Redesigning a nanobody against a bacterial cupin

The target was a cupin from Alphaproteobacteria, possibly one domain of a larger protein. Its site lay mostly on strands and mixed charged side chains with hydrophobic ones.

Target sequence: MESLNRRSALVLGVALAPAIGLPQPAAAASMYGPDAGKEILPGIRQVDLGKWPINIATYKTAVATDYVFAPGSGFPDEAMKNDMICQIMEGEIWVKQGDKAYTAKAGHVFACAKDTFEEDKNQSNATAVMRVIDLMPA

Starting nanobody: QLQLVESGGGLVQAGGSMRLSCAASGTFSLDYVGWHRQAPGKQRELVAKIDGDSTYYDDSVKGRFTISRDNTKNTVYLQMNSLKVEDTAVYYCAAGFRRSSAFSYWGQGTQVTVSS

Co-folded model of the target and the binder:
Amino acid sequence: MESLNRRSALVLGVALAPAIGLPQPAAAASMYGPDAGKEILPGIRQVDLGKWPINIATYKTAVATDYVFAPGSGFPDEAMKNDMICQIMEGEIWVKQGDKAYTAKAGHVFACAKDTFEEDKNQSNATAVMRVIDLMPA
Amino acid sequence: QLQLVESGGGLVQAGGSMRLSCAASGTFSLDYVGWHRQAPGKQRELVAKIDGDSTYYDDSVKGRFTISRDNTKNTVYLQMNSLKVEDTAVYYCAAGFRRSSAFSYWGQGTQVTVSS
């Protein structure tokens, strides 16, 4: 088992090496177990990551949140309350912003402007995680 | 699924007071909650809301109405003082999430009638 897997991104979870011989790497564990966070919509859990002052232009506070999407879950098409920077941390999320729609895969970063409409759906068979940093005015 | 149930409505004389309650199911956080009202023949309007640490009141109720929450009871309140006939309406509790400016969940409403 290579030590470099220990330095890999947050996908390094608890993995059991199967045998003394050349162990097969376990599948990467999900970032979150089933009890993490609080359910805010059917199949979507909210994991609060922190809140801090930032004092950048008109933004005074940043709030970081991971949303954990069960397969088939999603946010309805609604207007965004804050400007946001979003990143897919695990899995993939179908994202619709106005007339544009695409599947955002792990590693993808995008922005959401306040008062614009967005819909998000986990159309896969695996858990997905979206990190959202809300940029809040004073 | 989040469910919201209002209570505390009824008939009250002008100048009186009334407290509305809204019970939310589960352990859901009430960080974005509000009260709306709909008078006969009018559009539903926002009366008061909590948005994180901030509160909002419509000018017509400011100084008379107070929104509050008790997260240990998963309940939102609207204290209504100095009631006027114009406050007569069906009052709805609503909840949403930090992400969206819309309220995603609504109660069935409770009638408030203010008589002169």

All structures and outcomes here were computed, and none was measured. Numbering runs sequentially along each chain, without an antibody scheme. Each step altered the baseline, the best nanobody so far, in its binding loops (CDR1 to CDR3).

Step 1, F28I+D31Y+Y32I+R98N, was predicted to diminish binding sharply. In CDR1, F28 had rested on target I40 and Y32 on target K81, while D31 grazed target K38. R98 in CDR3 had formed salt bridges with target D48 and D134, which neutral asparagine cannot do. The variant could not be placed reliably, so the cause remained uncertain.

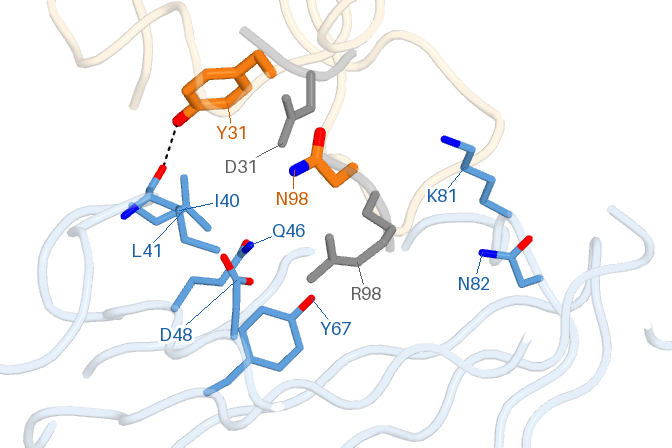
R98N and D31Y near target Q46, D48 and K81, with old side chains gray, new ones orange and target residues blue. Each close-up shows one of several predicted models, with close polar atoms joined by dashes; the text goes by what most predictions agree on, which may be fewer bonds.

Step 2, R99W+S100W+S101Q+Y105F, was predicted to be very harmful. R99 had lain against target F75, M80 and M84 while pairing with target E118 and D120. The serines had hydrogen-bonded to target E78 and A79, and Y105 had touched target L41. No dependable pose emerged, perhaps because CDR3 lost a charge and gained considerable bulk.

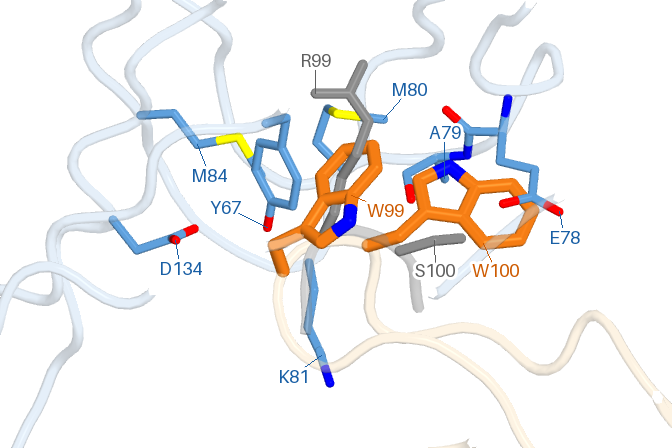
R99W and S100W, overlaid on the earlier pose, near target E78, M80 and M84.

In step 3, F28H+R98L+S101D+Y105W greatly diminished predicted binding and left the pose unresolved. Leucine could not keep the salt bridges of R98, and aspartate may have been repelled by target E78. The rings contacting target I40 and L41 changed too, so no single substitution could be blamed.

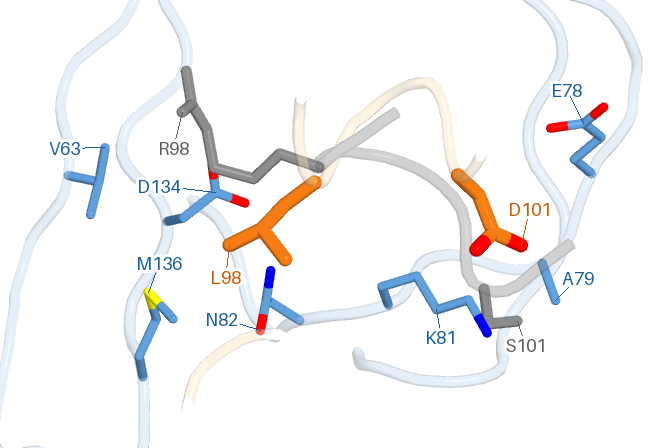
R98L and S101D near target E78, A79 and D134.

Step 4, F28I+A102T, was predicted to boost binding and became the baseline. Both positions actually loosened their contacts: I28 only brushed target I40, and T102 only brushed target E78 and A79. Elsewhere, binder L2 met target P42, binder T27 met target E39, and binder R99 gained a salt bridge to target E78. Binder D53 lost its bridge to target K51, and binder S100 its hydrogen bond to target E78. The benefit may have come from this overall resettling.

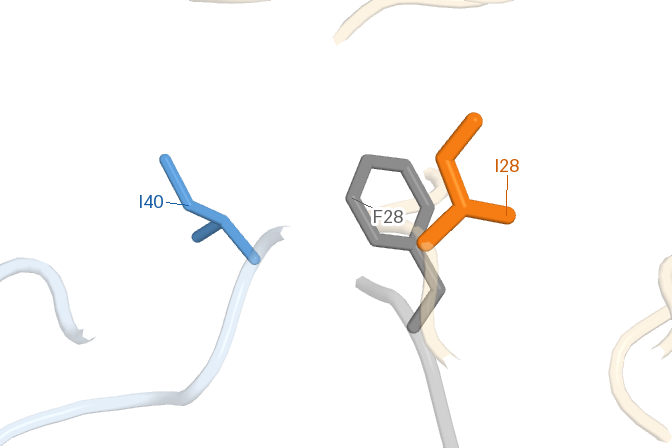
F28I beside target I40, with the old binder overlaid on the new pose.

Step 5, R98G alone, was predicted to be harmful. Arginine had paired with target D48 and hydrogen-bonded to target T65 and K81, whereas glycine kept only a faint touch on that lysine. The new contacts of binder L2, T27 and R99 vanished, although binder S100 regained its bond to target E78. The long, positive side chain probably helped anchor the loop.

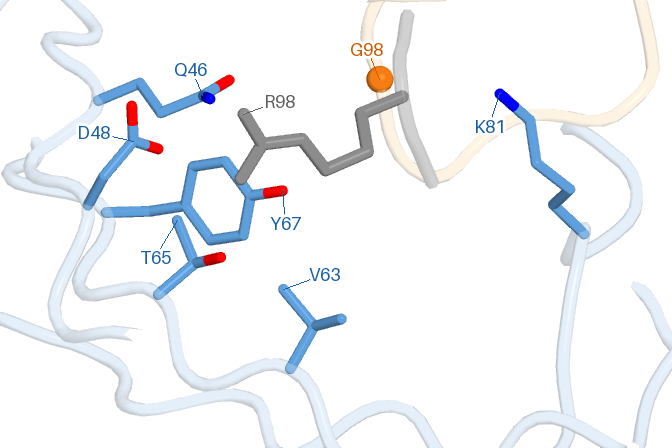
R98G near target D48, T65 and K81.

For step 6, I28K+S29W+F97Q+R99V, the prediction was severely diminished binding, with no trustworthy placement. I28 and S29 had sat by target I40, and F97 had covered target I40, L41, F75 and P76. Polar glutamine seemed a poor match for that greasy patch, and valine could not replace the salt bridges of R99.

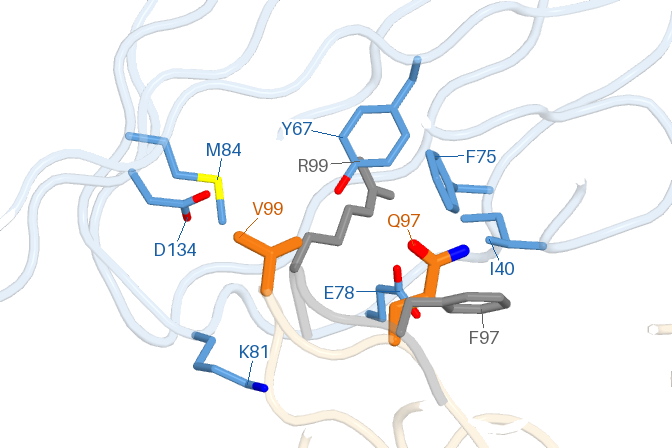
R99V and F97Q, overlaid on the earlier pose, near target I40, F75 and E78.

Step 7, S100M+S101P, was predicted to do great harm. S100 had leaned on target E78, and S101 had made a backbone hydrogen bond with target A79. Proline has no amide hydrogen and restricts the backbone, while methionine needs more room than serine. Either might have disturbed the loop, but the pose was too uncertain to tell.

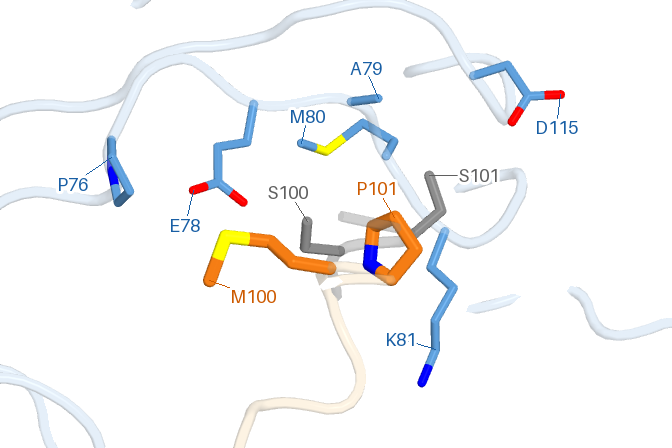
S100M and S101P near target E78, A79 and K81.

Step 8, D31R+S101E, was predicted to diminish binding steeply and yielded no convincing complex. D31 had formed a salt bridge with target K38, so arginine may have turned attraction into repulsion. Glutamate also added size and charge where S101 had fitted against target A79 and K81.

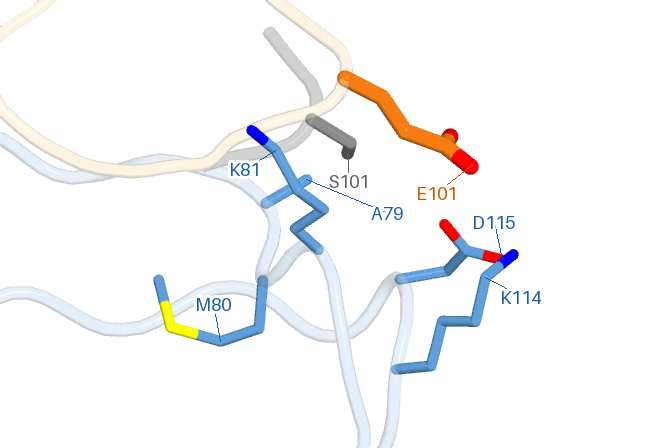
S101E, overlaid on the earlier pose, near target A79, K81 and D115.

In step 9, S29L+F97R+R98Y+T102Y was predicted to be highly harmful. It put a charge where F97 had met the hydrophobic patch and removed the one facing target D48. It also enlarged binder residues beside target I40 and E78. Without a settled pose, these remained possible explanations only.

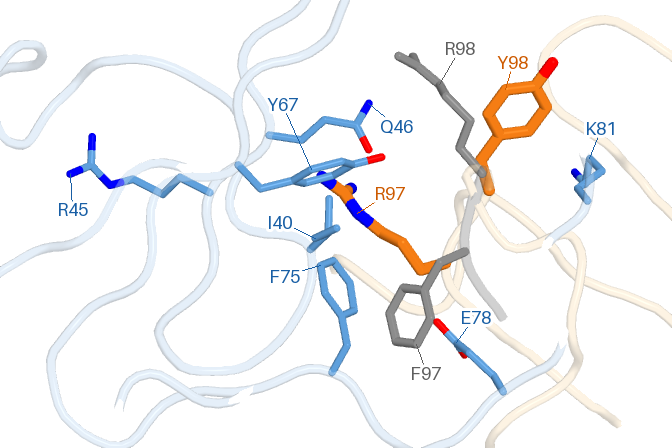
F97R and R98Y, overlaid on the earlier pose, near target I40, Q46 and F75.

Step 10, S29I+R99I+T102F+S104L, drastically diminished predicted binding, and the new contacts could not be assigned. Every substitution exchanged a polar side chain for a hydrophobic one. That presumably cost the bridges from R99 to target E78, E118 and D120, along with the hydrogen bond from S104 to target E78.

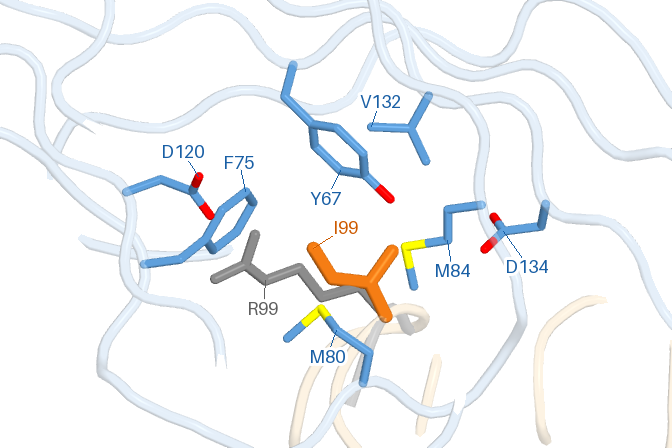
R99I near target F75, M80 and D120.

Step 11, D51Q+F97L+R98N+S100D, was predicted to be very harmful and gave no reliable pose. D51 in CDR2 had paired with target K81, and R98 with target D48; neutral amides could preserve neither salt bridge. Aspartate at binder position 100 may also have repelled target E78. The effect of leucine on the hydrophobic patch could not be separated from the rest.

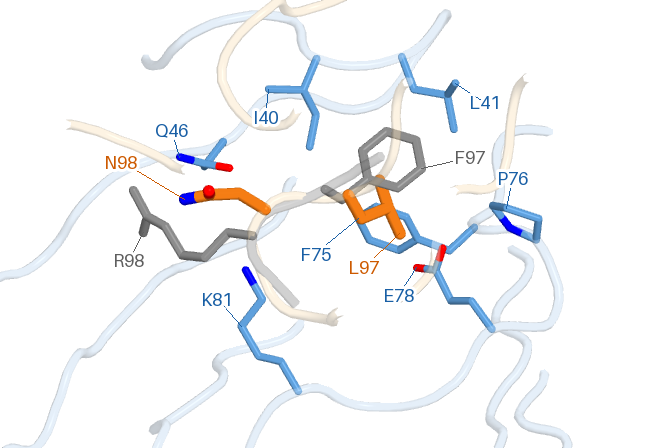
R98N and F97L, overlaid on the earlier pose, near target L41, Q46 and F75.

Step 12, R98K, was predicted to be helpful and joined the baseline. Lysine kept the salt bridge to target D48 and the hydrogen bonds to target T65 and K81, and added packing against target Q46, though binder L2 left target P42. Read alongside R98G, this suggested that charge and reach mattered here, and that the slimmer tip of lysine fitted better.

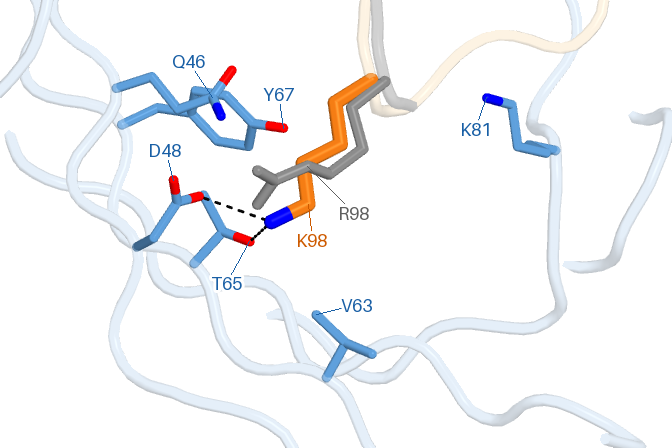
R98K near target Q46, D48 and T65.

With step 13, T27H+R99Y+S101F+Y105F, binding was predicted to diminish greatly. T27 had touched target E39, and Y105 target L41 and P76. Tyrosine could not reproduce the salt bridges of R99, and phenylalanine may have crowded the approach of binder position 101 to target A79. No clear pose was available to test either idea.

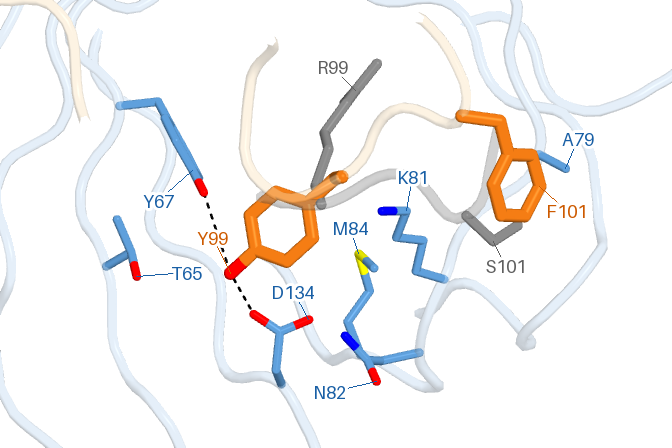
R99Y and S101F near target A79, K81 and M84.

Step 14, K98S+R99N, was predicted to be severely harmful and left the placement in doubt. Short, neutral residues replaced both long, positive ones, which had reached target D48, E78, E118 and D120. Polarity alone was apparently no substitute for charge and length.

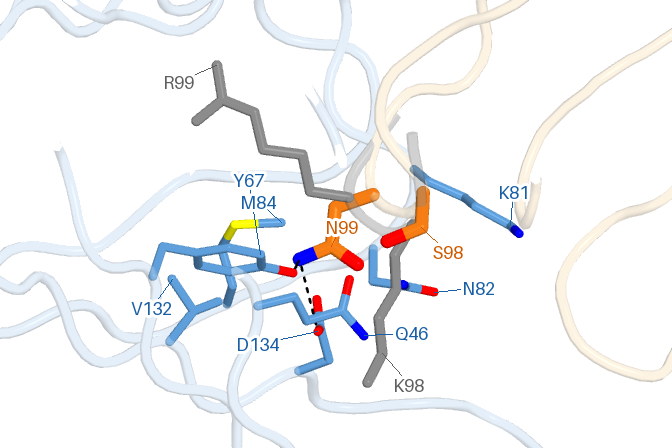
R99N and K98S near target Q46, K81 and M84.

Step 15, I28F+F97L+S104H+Y105I, was predicted to boost binding and was kept. L97 covered target I40, L41, F75 and P76. H104 retained the hydrogen bond to target E78 and took up packing on target L41 and P76, formerly partners of Y105, while I105 made no lasting contact. The restored F28 only skimmed target K38 and E39. Binder L2 settled against target E39, L41 and P42, whereas binder T27 lost its packing on target E39 and binder S29 its hold on target I40. Repacking around target L41 may explain the gain, but no substitution was isolated.

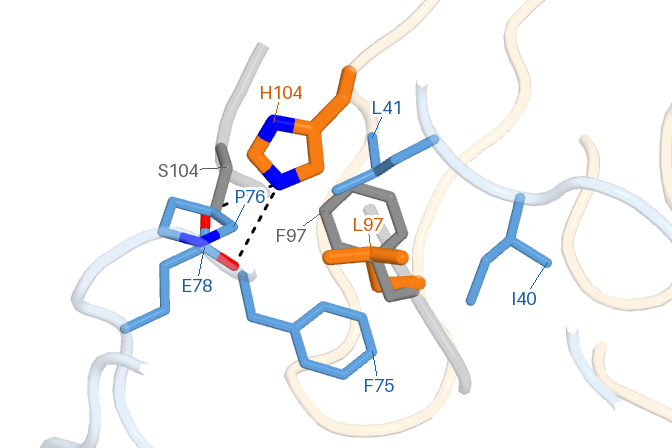
F97L and S104H near target L41, F75, P76 and E78.

The best design therefore carried F97L+R98K+A102T+S104H+Y105I. It was predicted to bind far better than the start, with moderate confidence in the modelled interface.

Final nanobody: QLQLVESGGGLVQAGGSMRLSCAASGTFSLDYVGWHRQAPGKQRELVAKIDGDSTYYDDSVKGRFTISRDNTKNTVYLQMNSLKVEDTAVYYCAAGLKRSSTFHIWGQGTQVTVSS

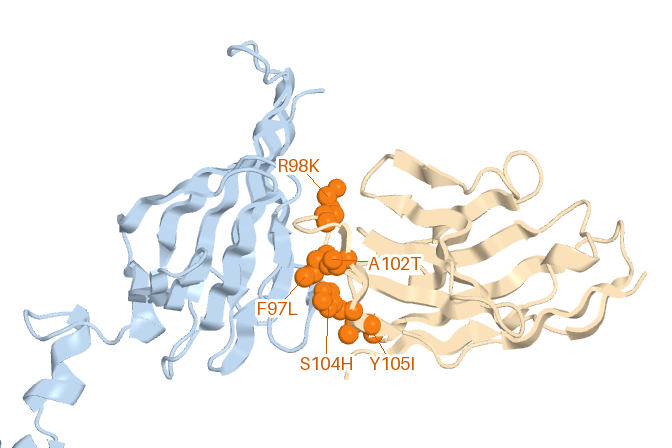
The final complex, with the target pale blue, the binder pale orange and side chains that differ from the start as orange spheres.

Overall, the predictions favored an interface carried by CDR3. Binder R99 combined packing on target F75 and M80 with salt bridges to target E118 and D120, and every variant lacking it fared far worse, although it was never replaced alone. Binder position 98 preferred lysine to arginine and arginine to glycine, even though K98 was not among the main contacts of the final model. Position 97 suited a hydrophobic residue, leucine or phenylalanine, facing target I40, L41, F75 and P76. Binder S100, T102 and H104 supplied hydrogen bonds to target E78, with support from binder D51 on target K81 and framework L2 around target L41. The predictions disfavored combinations that removed positive charge at binder positions 98 or 99, made 97 polar, or put bulky, acidic or proline residues in place of the serines at 100 and 101.